# Designing a nanobody against a phage tail collar domain

Our target is the Phage Tail Collar domain protein from Azospirillum lipoferum.

Here is its sequence: MMEYLISDIILLACSYVPESFLPCDGSIVPIAQYQALYSLIGTQYGGDGRTTFGLPNLKGKEPLPTLHYVICYNGYYPPRPA

And here is our starting nanobody, numbered sequentially rather than by an antibody scheme: QVQLQESGGGLVQAGGSLRLSCTASGRTSSLAAMGWFRQAPGKEREFVATVFWSGLYTDYADSVKGRFTISRDNAKNTVYLQMNSLKPEDTAVYYCAAAERVTNPRLAEYDYWGQGTQVTVSS

The two are predicted to dock like this:
Amino acid sequence: MMEYLISDIILLACSYVPESFLPCDGSIVPIAQYQALYSLIGTQYGGDGRTTFGLPNLKGKEPLPTLHYVICYNGYYPPRPA
Amino acid sequence: QVQLQESGGGLVQAGGSLRLSCTASGRTSSLAAMGWFRQAPGKEREFVATVFWSGLYTDYADSVKGRFTISRDNAKNTVYLQMNSLKPEDTAVYYCAAAERVTNPRLAEYDYWGQGTQVTVSS
């Protein structure tokens, strides 16, 4: 089974957000629930950097209106280059 | 395989300061977080502090907040625990821990552990 990297953004045709992903809708979410994702993307998409941070907002950027961008919050931490 | 080597423990008077270091070696590029736990005689090991590789997220046990600071030097693969305003109840063996995947950074579910370094705070 392939594991996604935390912060992977993928495009899906299904109508729901899969387990381990959040919608890329610009939501402000709690750091306490998504610590690893926060450690990678910080507050570049909003939030206060104390209790909250923002997700990318890709609503309306899909190639077709029935597709949805989602971001992985639970998976493999991206390894650094050697 | 990752190996962790702690240093900087010792004996210090109450109110004093001490700085612990932990250097990671081996396959370190996939580590997500490093942290410190401690265990006093007759007690369970408890969380002290954690920091993710990026430095953006740190967390501390309530008992050390405001007194201890965790930091990291990624060029040296080293994390530090600066311990200020030390109290006798801080006396413990301090363990460095590292994880490739972090579900809850406060739990002792880290993949790799150091041998521990003794910190003794005298009255």
């Amino acid at each position: 089974m392939m594991e996604y990297l935390i912060s992977d953004i993928i495009l899906l045709a299904c109508s729901y957000v899969p387990e381990s992903f959040l919608p890329c809708d610009g939501s402000i979410v709690p750091i306490a629930q998504y610590q690893a994702l926060y450690s990678l993307i910080g507050t570049q998409y909003g939030g206060d950097g104390r209790t909250t941070f923002g997700l990318p907002n890709l609503k309306g950027k899909e190639p077709l209106p029935t597709l949805h961008y989602v971001i992985c919050y639970n998976g493999y931490y991206p390894p650094r280059p050697a | 395989q990752v190996q962790l080597q702690e240093s900087g423990g010792g004996l210090v008077q109450a109110g004093g300061s001490l700085r612990l270091s932990c250097t990671a070696s081996g396959r370190t590029s996939s580590l997500a977080a490093m942290g410190w736990f401690r265990q006093a005689p007759g007690k369970e090991r408890e969380f002290v502090a954690t920091v993710f590789w990026s430095g953006l997220y740190t967390d501390y046990a309530d008992s050390v907040k405001g007194r201890f600071t965790i930091s990291r030097d990624n060029a040296k693969n080293t994390v530090y625990l600066q311990m200020n305003s030390l109290k006798p109840e801080d006396t413990a063996v301090y363990y460095c821990a590292a994880a490739e995947r972090v579900t809850n950074p406060r739990l002792a579910e880290y993949d790799y552990w150091g041998q521990g370094t003794q910190v003794t705070v005298s009255s």

All the structures and binding effects that follow are computed predictions, not measurements.

## 1. S54N/L56I/Y57I

We begin in the binder's CDR2 loop. S54 hydrogen-bonds to the backbone of target S39, L56 rests against that same serine, and Y57 lies against target I31, Q35 and Y38.

The binder bearing these swaps is predicted to fall far short of the starting design. It has no reliable pose, so we can't tell which contact suffers.

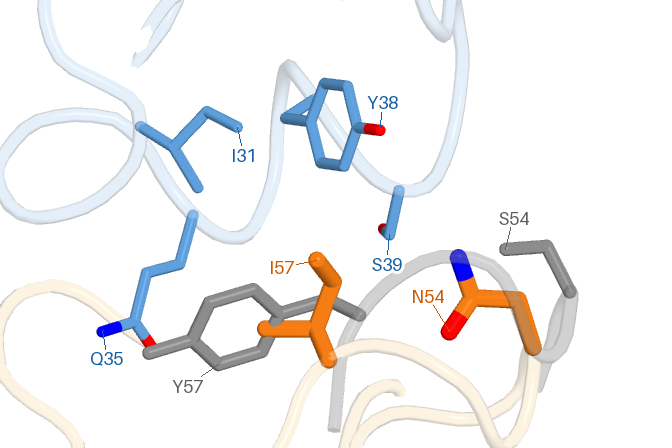
Y57I and S54N, with old side chains in gray, new ones in orange, and target I31, Q35, Y38 and S39 in blue. Each close-up shows one of several predicted models, with close polar atoms joined by dashes; the discussion ignores those that don't recur across predictions.

## 2. S29F/L56I/L107N

Back on the starting design, S29 in CDR1 touches target R80 and hydrogen-bonds to it through its own backbone. L56 meets target S39, while L107 in CDR3 has no lasting contact.

So here's the deal with this variant: it's predicted to bind worse. Its placement is uncertain, which leaves the cause open.

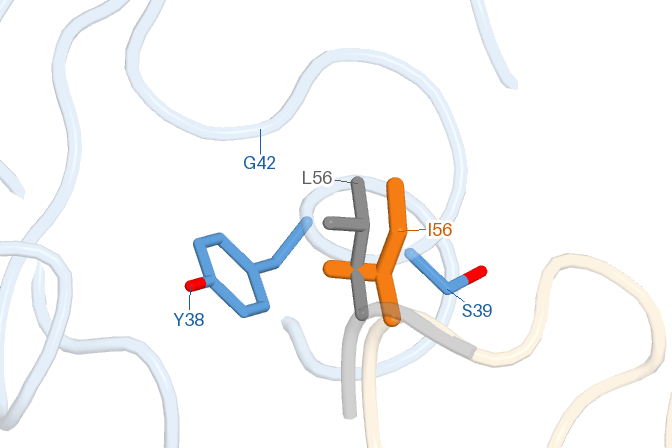
L56I, shown with target Y38, S39 and G42.

## 3. S29I/L31G/S54P

Binder S29 and L31 both use their backbones to hydrogen-bond to target R80, and S54 bonds to the backbone of target S39.

Of the two, the best design so far and this variant, the better predicted binder is the former, by a wide margin. No dependable pose emerges. Glycine loosens a backbone and proline restricts it, so altered loop shapes are one possible explanation.

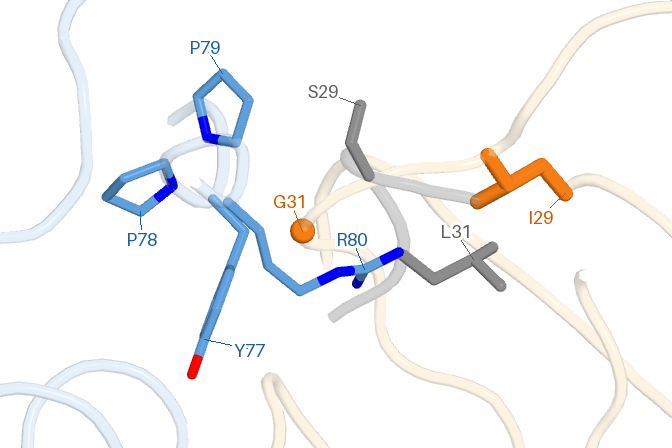
L31G and S29I, with target Y77, P78, P79 and R80.

## 4. S29D/F52L/P105L

Now consider binder F52, whose ring nestles among target Q35, A36, S39 and Y77. It changes along with S29, a partner of target R80, and P105, which just grazes target Q35.

The binder bearing these swaps is predicted to badly underperform the best design so far. We can't trust its pose, but leucine may fill that space less well than a flat aromatic ring.

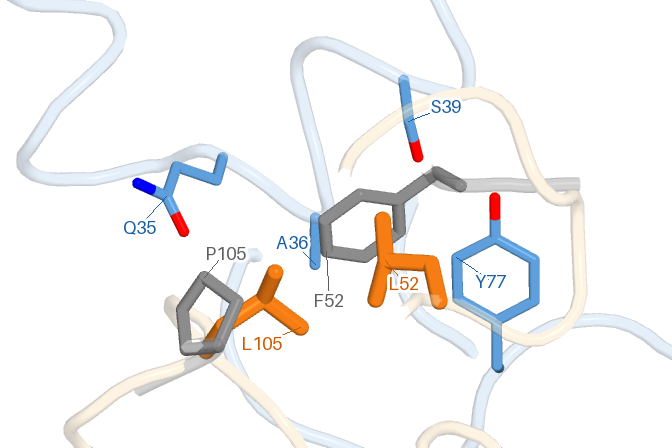
F52L and P105L, with target Q35, A36, S39 and Y77.

## 5. S30F/L31M/S54D

Binder S30 only brushes target P79 and R80. L31 makes its backbone bond to target R80, and S54 bonds to target S39.

Here's the deal this time: predicted binding is weaker, and the new contacts are unresolved. Aspartate normally can't donate a hydrogen bond as serine's hydroxyl does, which might contribute.

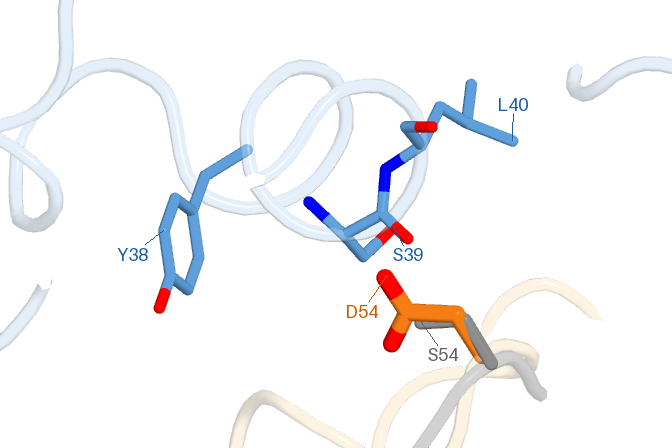
S54D, overlaid on the earlier design's pose, with target Y38, S39 and L40.

## 6. S29E/F52D/Y57F

This variant puts acids at binder S29, beside target R80, and at F52, between target Q35, A36, S39 and Y77. Y57, against target I31, Q35 and Y38, loses its hydroxyl.

Of the two, the best design so far is predicted to be much the better binder. Without a settled pose we can only infer why, but burying a charge where F52 sat would probably be costly.

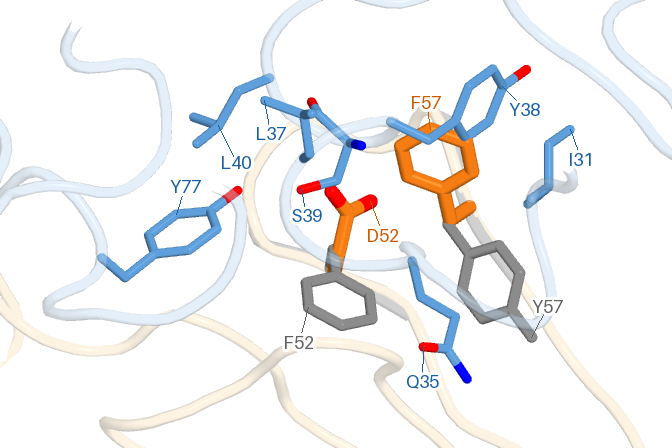
Y57F and F52D, overlaid on the earlier design's pose, with target residues including I31, Q35, Y38, S39 and Y77.

## 7. R27M/A32I/R101K

Binder R27 has no stable partner, and binder A32 sits against target Y77. In CDR3, R101 forms a salt bridge with target E3 and touches target G75.

The binder bearing these swaps trails the best design so far by a long way in predicted binding, and has no clear pose. Lysine keeps the positive charge, so isoleucine crowding target Y77 is a plausible suspect, though nothing isolates it.

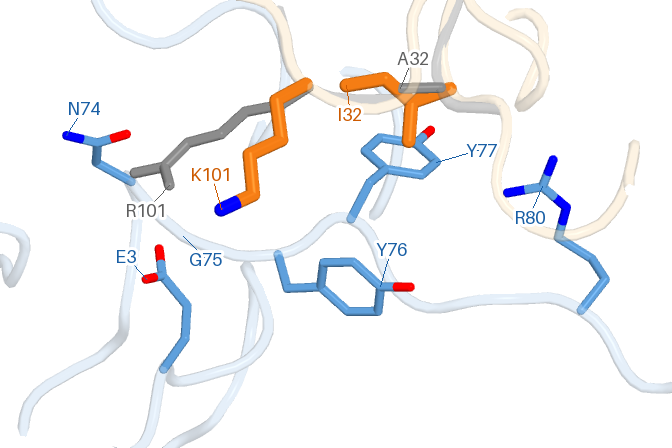
R101K and A32I, overlaid on the earlier design's pose, with target residues including E3, G75 and Y77.

## 8. S29R/E100M/R101I

Again we change binder S29, next to target R80, and R101, the partner of target E3. Binder E100 makes only glancing contact with target Y77.

So here's the deal: this variant is predicted to bind about the same, and we keep the starting design. R29 retains the backbone bonds, adds a bond to the backbone of target R80 and reaches target A82. Binder T28 also bonds to R80. I101 gives up the salt bridge and leans on target Y76, while M100 still only skims Y77. Gains and losses may be cancelling.

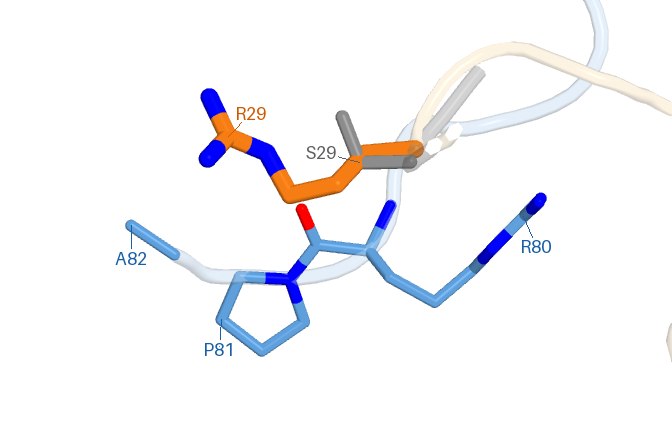
S29R, with target R80, P81 and A82.

## 9. S29K/L31I/Y57V

Here we swap S29 and L31, the binder's backbone links to target R80, and shrink Y57, which covers target I31, Q35 and Y38.

Between this variant and the best design so far, the better predicted binder is the latter. The variant's contacts can't be assigned. Isoleucine and valine both branch close to the backbone, which could disturb their loops.

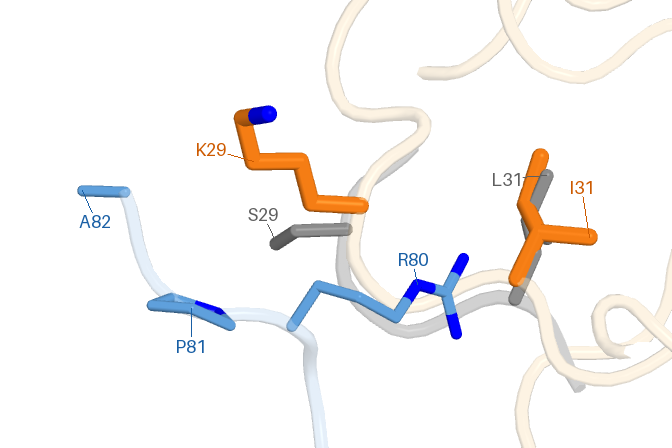
S29K and L31I, with target R80, P81 and A82.

## 10. S29W/L31W/W53N

These binder positions all meet target R80: S29 and L31 through backbone bonds, and W53 by lying against it.

The binder bearing these swaps is expected to do far worse than the best design so far, and its position is unclear. Tryptophan's ring is a good partner for arginine, so losing it may hurt, as may the added bulk in CDR1.

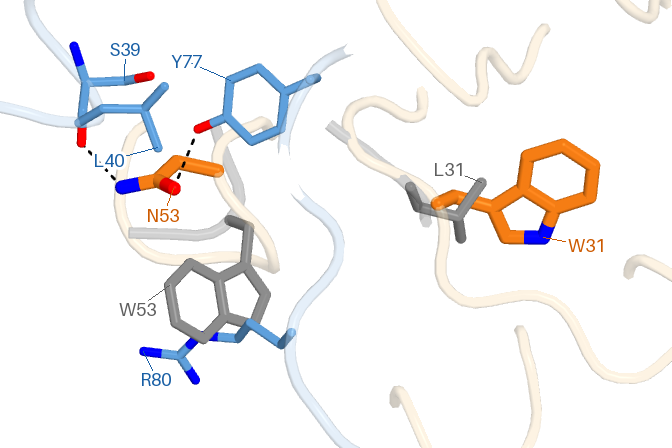
W53N and L31W, with target S39, L40, Y77 and R80.

## 11. L31M/A32G/S54I

On the binder, L31 bonds to target R80, A32 touches target Y77, and S54 bonds to target S39.

The deal here is much weaker predicted binding, with no trustworthy pose. Glycine removes a methyl group and isoleucine removes a hydroxyl, so small, close-fitting contacts may be lost.

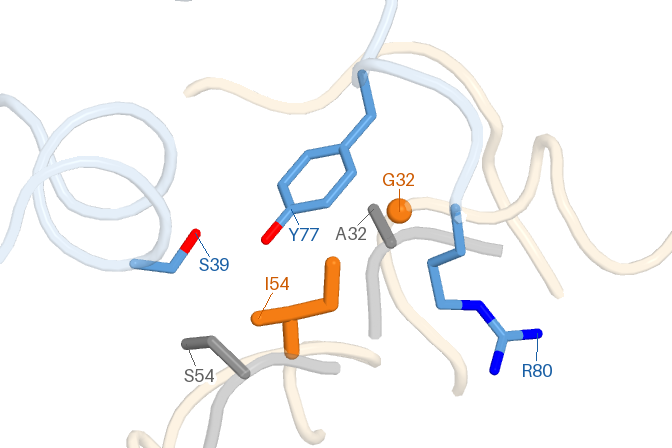
S54I and A32G, with target S39, Y77 and R80.

## 12. S30E/F52L/Y57L

Binder S30, at the fringe of target P79 and R80, becomes acidic. Leucines replace F52 and Y57, the rings covering the target's helical patch around Q35.

Of the two, the best design so far is the better predicted binder by a large gap. There are no reliable contacts to inspect, but every variant lacking F52 has fared very poorly, which suggests that ring matters.

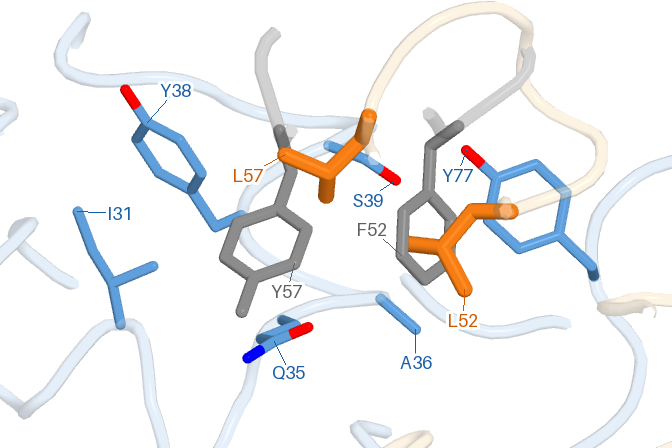
F52L and Y57L, with target I31, Q35, A36, Y38, S39 and Y77.

## 13. Y57P/R101N/P105N

Binder Y57 lies on target I31, Q35 and Y38. R101 pairs with target E3 and touches G75, and P105 scarcely reaches target Q35.

The binder bearing these swaps is predicted to outperform the best design so far, and we carry all three forward.

P57 keeps tyrosine's partners and adds target S39, which binder L56 lets go. N101 touches target Y76 and bonds to the backbone of Y77, and N105 hydrogen-bonds to target Q35. Elsewhere, binder T28 gains a backbone bond to target R80, and W53 both touches and bonds to target Y77. Together, these contacts may outweigh the lost salt bridge.

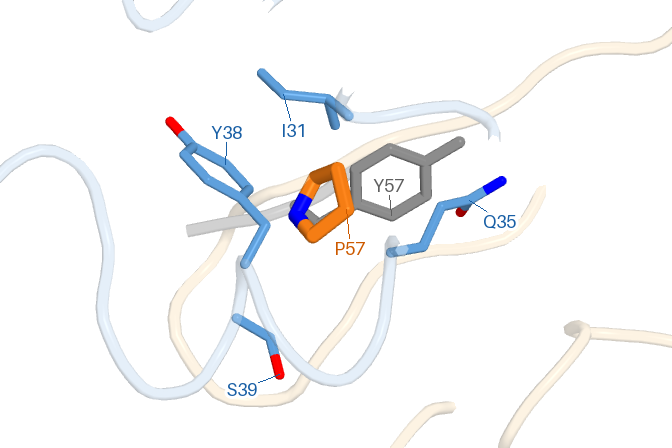
Y57P, with target I31, Q35, Y38 and S39.

## 14. S30R/N101R/N105L

In our new design, S30 lightly brushes target P79, N101 engages target Y76 and Y77, and N105 bonds to target Q35.

So here's the deal with this variant: it's predicted to bind better, and it becomes the best design so far.

R30 settles against target P79, and the restored R101 regains target E3 and G75. L105 bonds to target Q35 through its backbone, so that link needs no polar side chain. Binder W53 loses target Y77, and binder D59 loses a bond to Q35. The new packing and the salt bridge may help, but this mixed exchange doesn't clearly explain the gain.

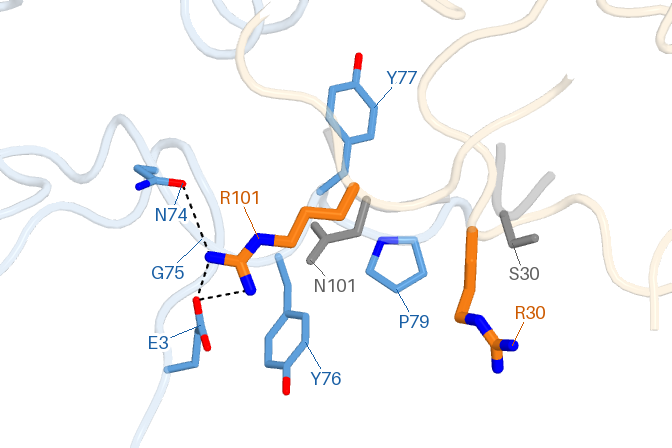
N101R and S30R, with target residues including E3, G75, Y76, Y77 and P79.

## 15. S29R/P57F/N104Q

Binder S29 still holds target R80, and P57 touches target I31, Q35, Y38 and S39. N104 is only in faint contact with target A32 and Q35.

Of the two, the best design so far and this variant, the better predicted binder is the variant, so we keep its swaps.

R29 preserves the backbone bonds and stretches along target R80 and A82. F57 covers target I31, Q35 and Y38, while L56 returns to target S39. Q104 bonds to the backbone of target Q33 and rests on Q33 and Q35. Binder T103 trades packing against target N74 for a hydrogen bond, and pairs backbones with target A36, though R30 slips off target P79. Longer side chains at 29 and 104 may supply useful reach, but no single swap can take the credit.

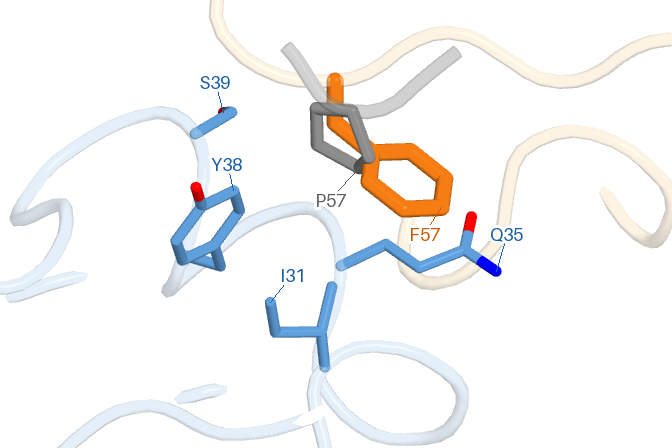
P57F, with target I31, Q35, Y38 and S39.

## 16. F57L/R101Y/Q104S

Now we change binder F57, on target I31, Q35 and Y38, along with R101, at target E3 and G75, and Q104, at target Q33 and Q35.

The binder bearing these swaps is predicted to perform like the best design so far, so we don't adopt them. L57 keeps the same partners, and Y101 hydrogen-bonds to target N74. S104 hardly meets target Q35, and T103 loses its bonds to target A36 and N74. The contacts don't explain why those losses cost so little.

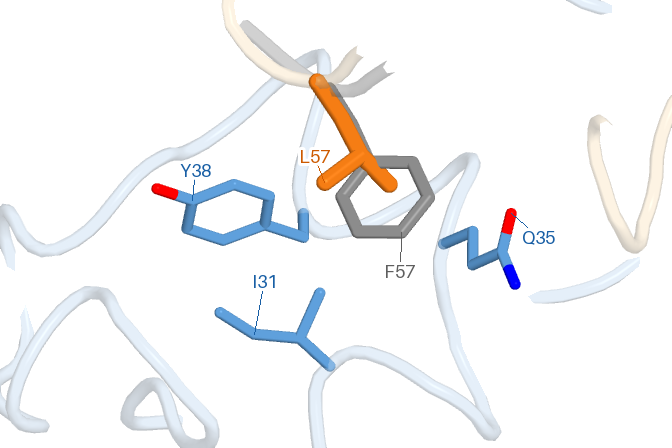
F57L, with target I31, Q35 and Y38.

## What this target wants

The best design overall is variant 15, predicted to bind far better than the start, with a confidently modelled interface. Its net swaps are S29R/S30R/Y57F/N104Q/P105L.

Here is its sequence: QVQLQESGGGLVQAGGSLRLSCTASGRTRRLAAMGWFRQAPGKEREFVATVFWSGLFTDYADSVKGRFTISRDNAKNTVYLQMNSLKPEDTAVYYCAAAERVTQLRLAEYDYWGQGTQVTVSS

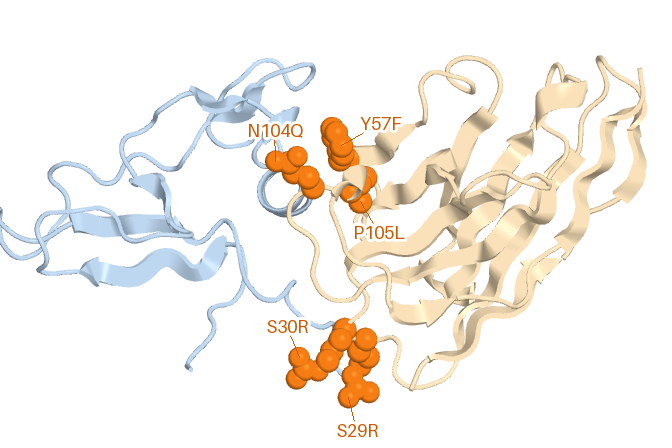
The whole final complex, with the target in pale blue, the binder in pale orange, and side chains that differ from the start as orange spheres.

What should you take away? Because swaps always come in groups, each lesson is an inference. Around target R80, the predictions favor backbone hydrogen bonds from binder positions 28, 29 and 31, with W53 alongside and a long arginine at 29 reaching target A82. Small binder A32 sits against target Y77.

On the target's helical patch, they favor an aromatic ring at binder 52, a small hydrogen-bond donor at 54 and leucine at 56. Position 57 accepts varied nonpolar shapes, with proline, phenylalanine and leucine all covering target I31, Q35 and Y38.

In CDR3, the favored design hydrogen-bonds through T103, Q104 and the backbone of L105 to target Q33, Q35, A36 and N74. Binder R101 pairs with target E3, but that salt bridge appears replaceable.

Finally, the predictions favor leaving binder L31, A32, F52, W53, S54 and L56 alone. Every variant that changes any of them is predicted to bind worse, with the most repeated warnings at L31, F52 and S54.